The target is the manganese superoxide dismutase of Acinetobacter baylyi, an enzyme that converts superoxide into oxygen and hydrogen peroxide. The site is formed mostly by helices and loops, and the binder is an 84-residue helical miniprotein.

Target sequence: EFKQAPLPYATNALQPAIDQQTMEIHYGKHHKAYVDNLNAQIKTYPELDKTDLIQLQKQISKYNTAVRNNGGGHFNHTFFWESLAATNKTGQPSPALVKQITQDFGSLDAFKQKFNEAASGRFGSGWAWLIVTPNGKLAVTSTPNQDNPLMDLSETKGTPLLGLDVWEHAYYLKYQNRRADYIKAFWSVVNWNKVNERYNEAIKK

Starting binder: QRRRKMNTEEVIEAVLEAAKKIVEKEPDIELYEIKDLMNQNLLLYEDDLKLTDKEQYRLVRRIVKEYLKRNGEPESKADVIQPE

The site mixes aromatic target residues, including Tyr34, Trp167 and Tyr172, with polar and charged ones such as Asn69, Asn145, Glu168 and Arg179. The binder meets it with its second, third and fourth helices and its C-terminal tail. Nothing here is measured: all structures and effects on binding are a model's predictions. Every change is made in the binder.

## Round 1: Ile81Leu

Ile81, in the binder's fourth helix, rests against target Tyr172. For Ile81Leu, the model expects binding to rise, and the change is kept.

Leucine touches the same ring, while binder Tyr32 and Lys35 gain contact with target Glu168, and Lys35 hydrogen-bonds to target Ser125. Leucine branches farther from the backbone than isoleucine, which may let the binder seat more comfortably.

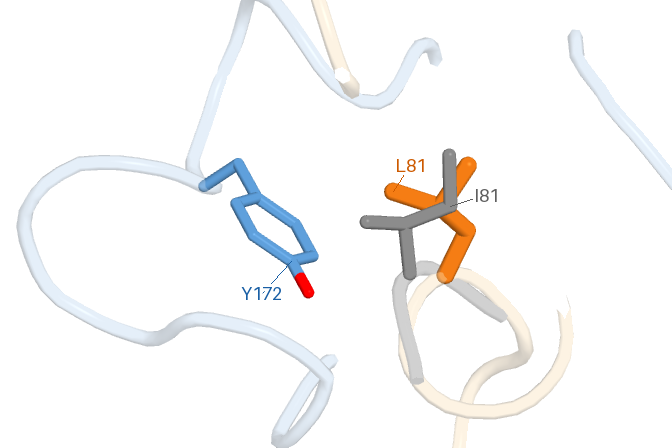
Ile81Leu beside target Tyr172, with the old side chain in gray, the new one in orange and the target in blue. The close-ups each come from a single predicted structure, whose polar contacts are dashed; the text counts only contacts that most of the models share.

## Round 2: Glu84Gln

The binder's terminal Glu84 lies against target Asn177, and their backbones share a hydrogen bond. Glu84Gln is predicted to be affinity-neutral and is not adopted.

Glutamine preserves these contacts, adds a hydrogen bond to Asn177 and reaches target Arg178. At a chain end, such additions may be worth little more than the interactions with water they replace.

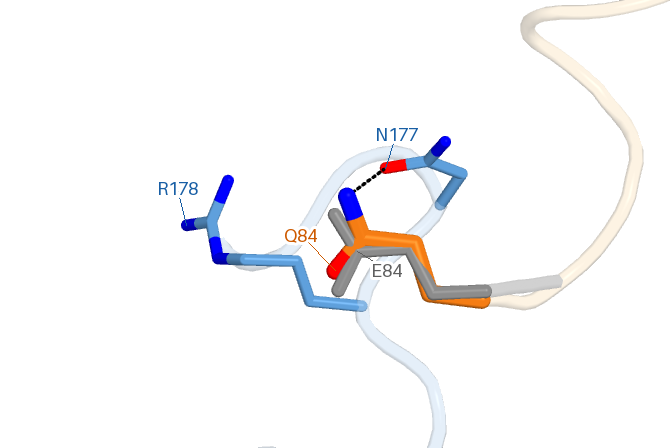
Glu84Gln with target Asn177 and Arg178.

## Round 3: Glu46Gln

Glu46, in the binder's second helix, forms a salt bridge with target Arg68. Glu46Gln is evaluated for its effect on binding, and the prediction is favorable. The change carries forward.

The salt bridge gives way to a hydrogen bond with target Asn69, and binder Leu44 gains a backbone hydrogen bond with target Thr65. An amide is easier to strip of water than a carboxylate, which may explain why the trade pays.

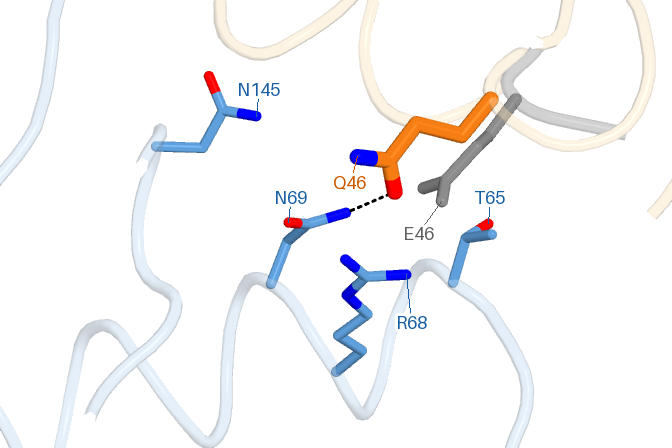
Glu46Gln among target Thr65, Arg68, Asn69 and Asn145.

## Round 4: Leu44Glu and Glu84Asp

Binder Leu44 has its backbone hydrogen bond with target Thr65, and binder Glu84 meets target Asn177. After Leu44Glu and Glu84Asp, predicted binding moves neither up nor down, and neither is kept.

Asp84 does what glutamate did, whereas Glu44 only grazes Thr65. Contacts elsewhere are both gained and lost, perhaps balancing out.

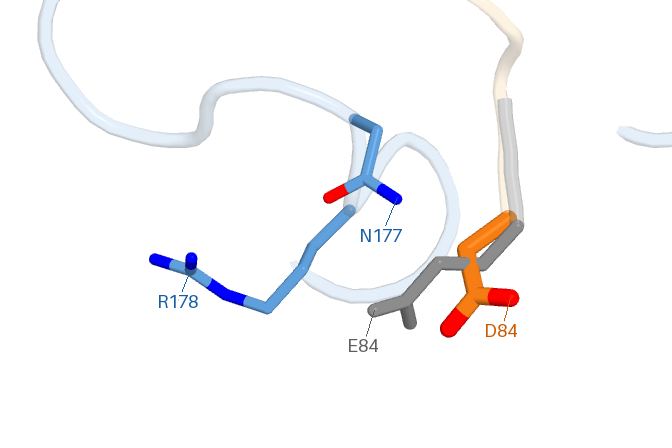
Glu84Asp with target Asn177 and Arg178.

## Round 5: Asp36Glu

Asp36, in the binder's second helix, sits against target His30, Trp167 and His169, hydrogen-bonding to the last. With Asp36Glu, the modelled association is disfavored relative to the best design so far, so aspartate stays.

Glutamate still bonds to His169 and also to the backbone of target Glu168 and His169, but it presses against Glu168, another acid. Binder Tyr32 loses contact with His169, and binder Gln40 stops packing against target Tyr34. The extra length probably brings repulsion and disturbs its neighbors.

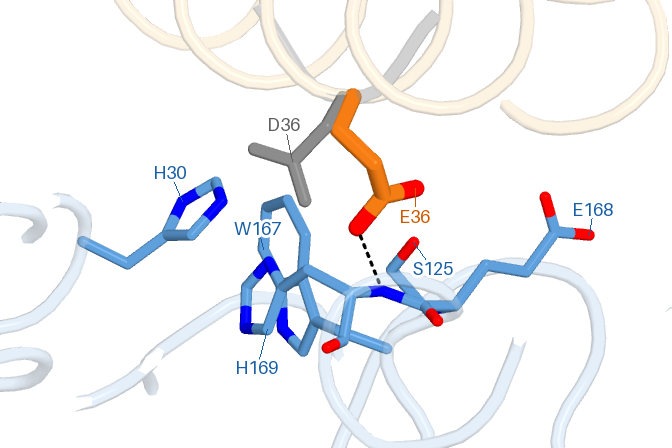
Asp36Glu among target His30, Ser125, Trp167, Glu168 and His169.

## Round 6: Gln1Leu

Gln1, at the binder's N terminus, has no lasting contact with the target. In the Gln1Leu variant, predicted recognition of the target is intact but no better, and the change is left behind.

Leucine finds no partner either, so this position probably lies too far from the interface to matter.

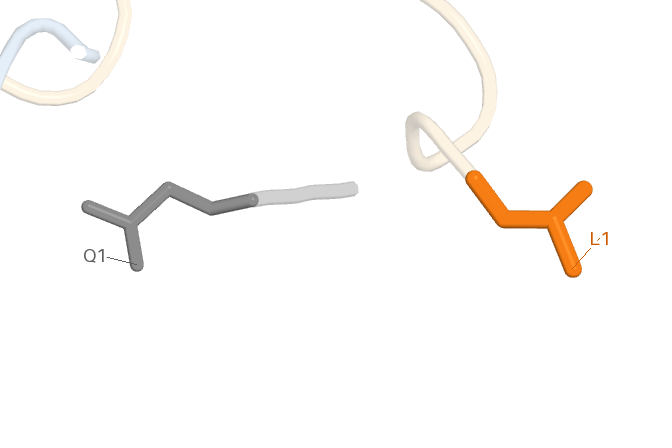
Gln1Leu, with the old binder laid onto the new pose and no target residue near enough to draw.

## Round 7: Lys35Arg and Leu43Gln

On the binder's second helix, Lys35 forms a salt bridge with target Glu168, and Leu43 lies against target Asn69 and Asn145. For Lys35Arg with Leu43Gln, the model expects binding to fall sharply. Both are discarded.

Arginine keeps the bridge, and glutamine hydrogen-bonds with both asparagines and touches target Trp167, but binder Gln46 loses its bond to Asn69. The new polar contacts may be poor compensation for leucine's nonpolar surface, although the bulkier arginine could also be responsible.

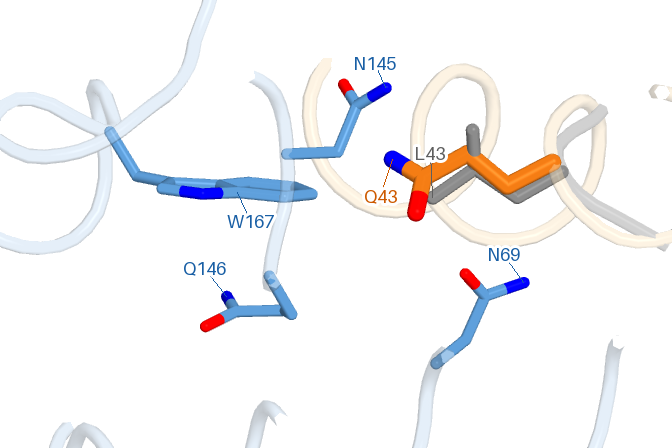
Leu43Gln among target Asn69, Asn145, Gln146 and Trp167.

## Round 8: Asp79Asn and Val80Glu

In the binder's fourth helix, Asp79 has no steady partner, while Val80 makes a backbone hydrogen bond with target Tyr172. Asp79Asn and Val80Glu are evaluated together, and the predicted effect on binding is slightly favorable. Both are kept.

Asn79 remains free, and Glu80 retains the backbone bond. Binder Asn39 gains a hydrogen bond to target Asn145, and binder Gln82 a backbone one with target Asn177. The small benefit may be indirect and cannot be assigned to either change.

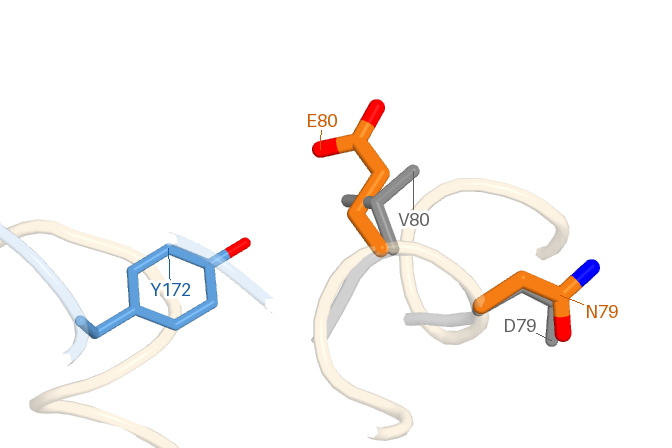
Val80Glu and Asp79Asn with target Tyr172.

## Round 9: Glu84Gln

Binder Glu84 still meets target Asn177 when Glu84Gln is tried in this newer design. The model again rates it affinity-neutral, and glutamate remains.

Glutamine makes the same backbone bond and packing contact. Since aspartate does too, the hold here probably depends mainly on the main chain.

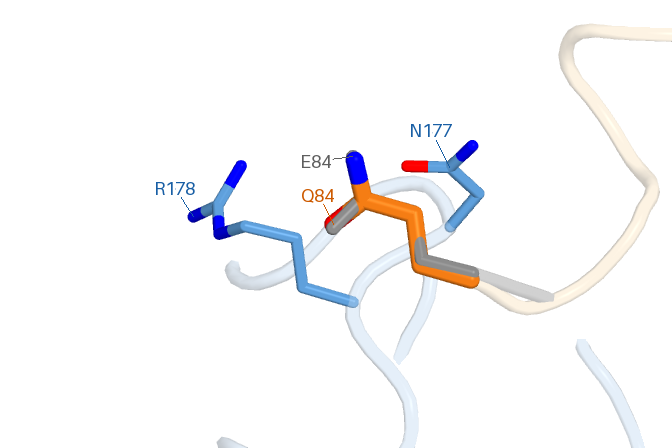
Glu84Gln beside target Asn177 and Arg178.

## Round 10: Gln40Asp and Gln46Met

Gln40, in the binder's second helix, hydrogen-bonds to target Tyr34 and lies against both it and target Trp167; binder Gln46 bonds to target Asn69. With Gln40Asp and Gln46Met, the computed association is on par with the best design so far. Neither is adopted.

Asp40 keeps the aromatic contacts and bonds to both Tyr34 and Asn69, while Met46 leans on target Thr65. Aspartate may be supplying the bond that methionine cannot make.

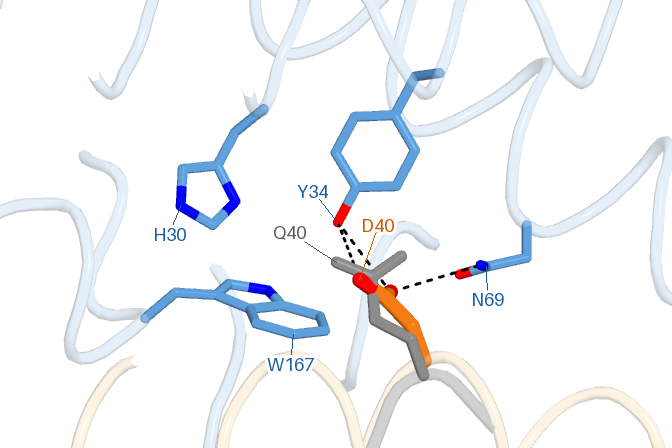
Gln40Asp among target His30, Tyr34, Asn69 and Trp167.

## Round 11: Tyr32Met and Glu80Ile

Tyr32, in the binder's second helix, nestles among target Glu168, His169, Tyr172 and Leu173, and binder Glu80 has a backbone bond with Tyr172. In the variant carrying Tyr32Met and Glu80Ile, predicted recognition is far poorer, and the pair is dropped.

Ile80 preserves the backbone bond, but Met32 no longer reaches His169 or Leu173. A flexible chain probably cannot cover this patch as a broad ring does, though the change at position 80 may contribute.

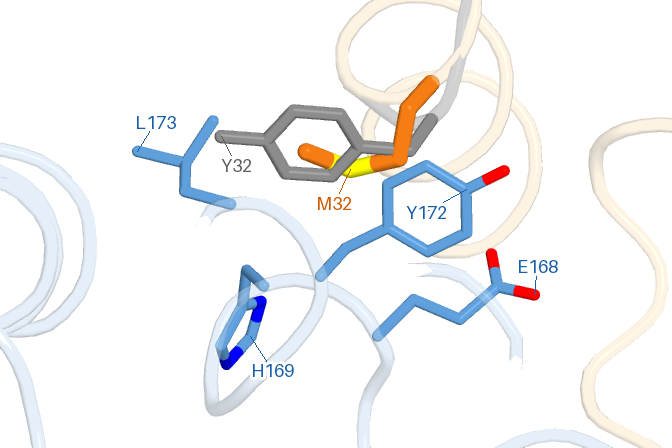
Tyr32Met among target Glu168, His169, Tyr172 and Leu173.

## Round 12: Gln82Thr

Gln82, in the binder's tail, makes a backbone hydrogen bond with target Asn177. For Gln82Thr, the model expects binding to fall, so glutamine stays.

Threonine hydrogen-bonds to target Glu168 and Tyr171 and touches target Arg179. Its neighbors in the binder pay for this: Leu81 leaves target Tyr172, Pro83 leaves Arg179, and Glu84 loses its backbone bond to Asn177. The new bonds seem to pull the tail out of a better arrangement.

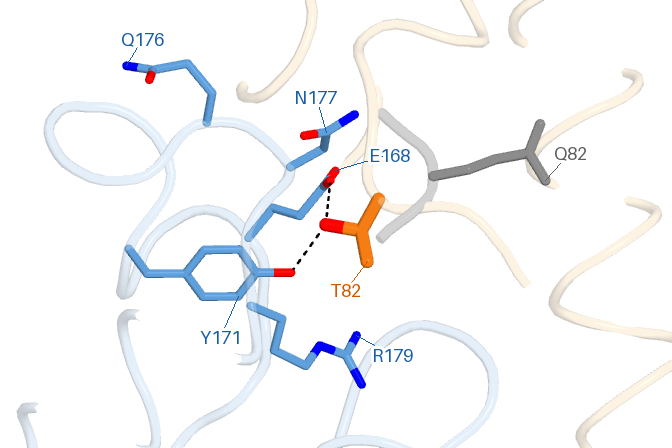
Gln82Thr among target Glu168, Tyr171, Gln176, Asn177 and Arg179.

## Round 13: Pro83Glu

Pro83, next along the binder's tail, rests on target Arg179. Pro83Glu is predicted to be an affinity-reducing change and is set aside.

Glutamate forms a salt bridge with Arg179 but also approaches the negative charge of target Glu168. That repulsion, together with the loss of proline's rigidity, plausibly outweighs the bridge.

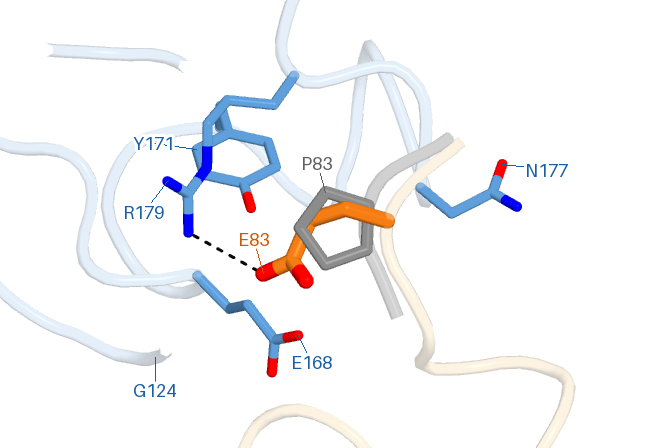
Pro83Glu among target Gly124, Glu168, Tyr171, Asn177 and Arg179.

## Round 14: Asp36Glu and Gln40Glu

Binder Asp36 and Gln40 both touch target Trp167 and hydrogen-bond to target His169 and Tyr34, respectively. Asp36Glu and Gln40Glu are evaluated together, and the model's call on binding is unfavorable. Neither is kept.

Glu36 again crowds target Glu168, while Glu40 keeps its hydrogen bond to Tyr34 but no longer packs against it. Because Asp36Glu fares poorly alone in round 5, it is the likelier cause.

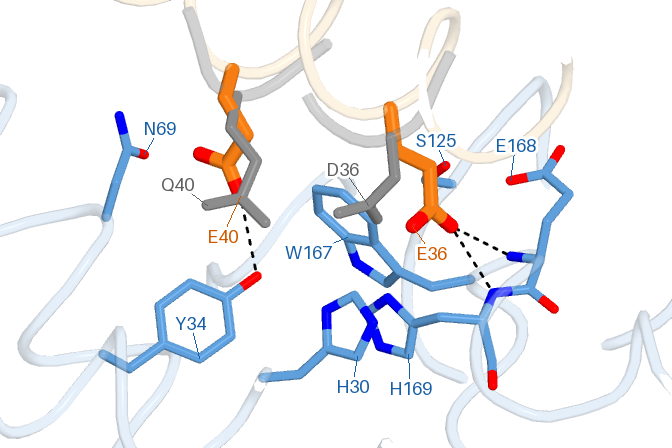
Asp36Glu and Gln40Glu with nearby target residues, including Tyr34, Trp167, Glu168 and His169.

## Round 15: Gln40Leu

Binder Gln40 combines packing against target Tyr34 and Trp167 with a hydrogen bond to the tyrosine. Per the model, binding after Gln40Leu moves downward, and the change is rejected.

Leucine touches both rings but cannot make the bond. This suggests that the position needs a polar tip despite its aromatic surroundings.

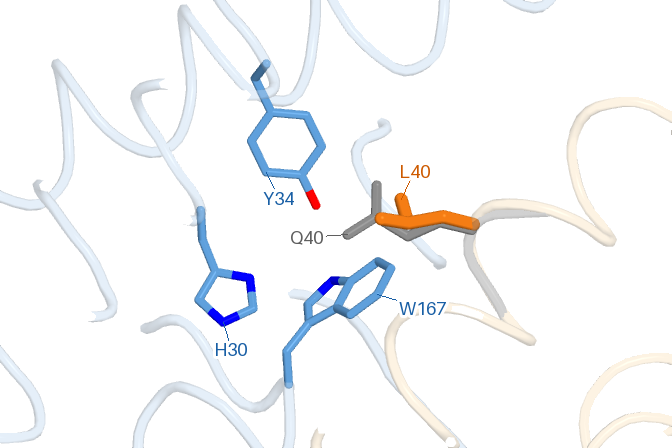
Gln40Leu with target His30, Tyr34 and Trp167.

## Round 16: Gln40Glu and Gln82Leu

Binder Gln40 meets target Tyr34 and Trp167, and binder Gln82 has its backbone bond with target Asn177. With Gln40Glu and Gln82Leu, the predicted association is level with the best design so far, which remains unchanged.

Glu40 preserves glutamine's packing and hydrogen bond, whereas Leu82 makes no persistent contact. Both seem tolerated, although opposing effects could be cancelling.

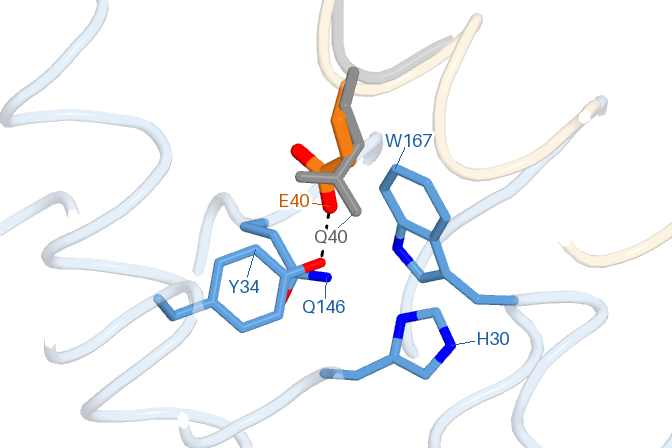
Gln40Glu among target His30, Tyr34, Gln146 and Trp167.

## Round 17: Asn39His and Gln40Glu

Asn39, in the binder's second helix, hydrogen-bonds to target Asn145 and touches target Trp167; its neighbor Gln40 bonds to target Tyr34. With Asn39His and Gln40Glu, predicted recognition of the target is better, and both carry forward.

His39 keeps asparagine's contacts and also lies against target Ser125, while Glu40 keeps those of glutamine. Binder Asp36 gains a bond to the backbone of target His169. Histidine may fill more space while still hydrogen-bonding, but it is never tried alone, so the gain belongs to the pair.

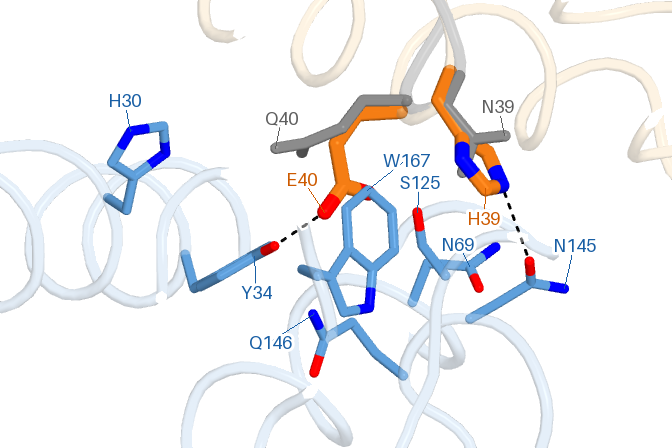
Asn39His and Gln40Glu with nearby target residues, including Tyr34, Ser125, Asn145 and Trp167.

## Round 18: Leu81His

Binder Leu81 lies against the ring of target Tyr172. For Leu81His, the model expects binding to fall steeply, and leucine stays.

Histidine makes no stable contact with the target. Farther away, binder Tyr32 loses target Glu168 and binder Glu33 loses target His30. The more polar side chain apparently gives up a hydrophobic anchor that also helps position the second helix.

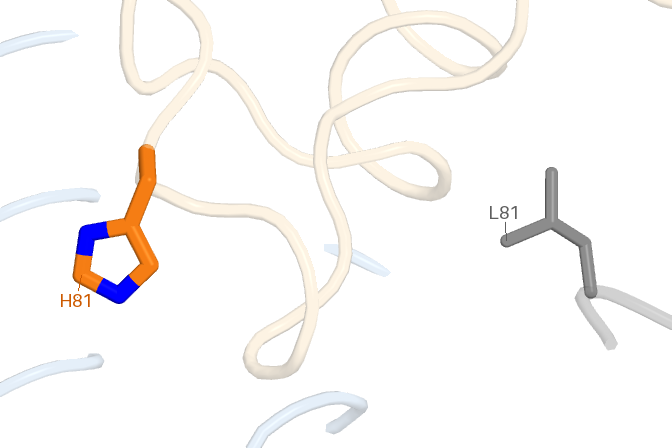
Leu81His, with the old binder laid onto the new pose and no target residue near enough to draw.

## The resulting design

The best design overall comes from round 17 and carries Asn39His, Gln40Glu, Glu46Gln, Asp79Asn, Val80Glu and Ile81Leu. It is predicted to bind far better than the starting binder, and its interface is modelled with confidence.

Final binder: QRRRKMNTEEVIEAVLEAAKKIVEKEPDIELYEIKDLMHENLLLYQDDLKLTDKEQYRLVRRIVKEYLKRNGEPESKANELQPE

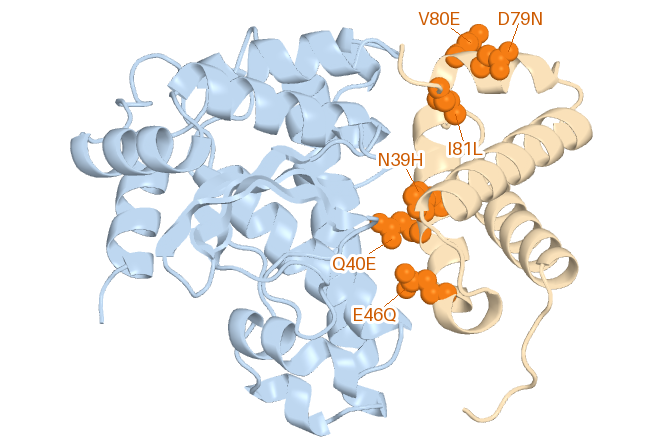
The final complex, with the target in pale blue, the binder in pale orange and the side chains that differ from the start as orange spheres.

## What the target wants from a binder

The predictions favor a binder that packs around target Tyr172, with leucine at position 81 and probably an aromatic ring at 32. Along the second helix, they favor a short aspartate at 36 for target His169, a polar side chain at 40 that can hydrogen-bond to target Tyr34, and neutral glutamine over glutamate at 46. Binder His39 with Glu40 is the best pairing tried beside target Trp167. Binder Lys35 and Leu43 are best retained, though their separate contributions are unknown, and the third helix's contacts remain untested.

In the tail, the predictions favor proline at 83 and a backbone that stays against target Asn177, while the side chain at 84 matters little among those tried. They disfavor longer or additional acids next to target Glu168, histidine in place of the binder's Leu81, and a purely nonpolar residue at 40. A new hydrogen bond or salt bridge is best avoided when it dislodges the contacts around it.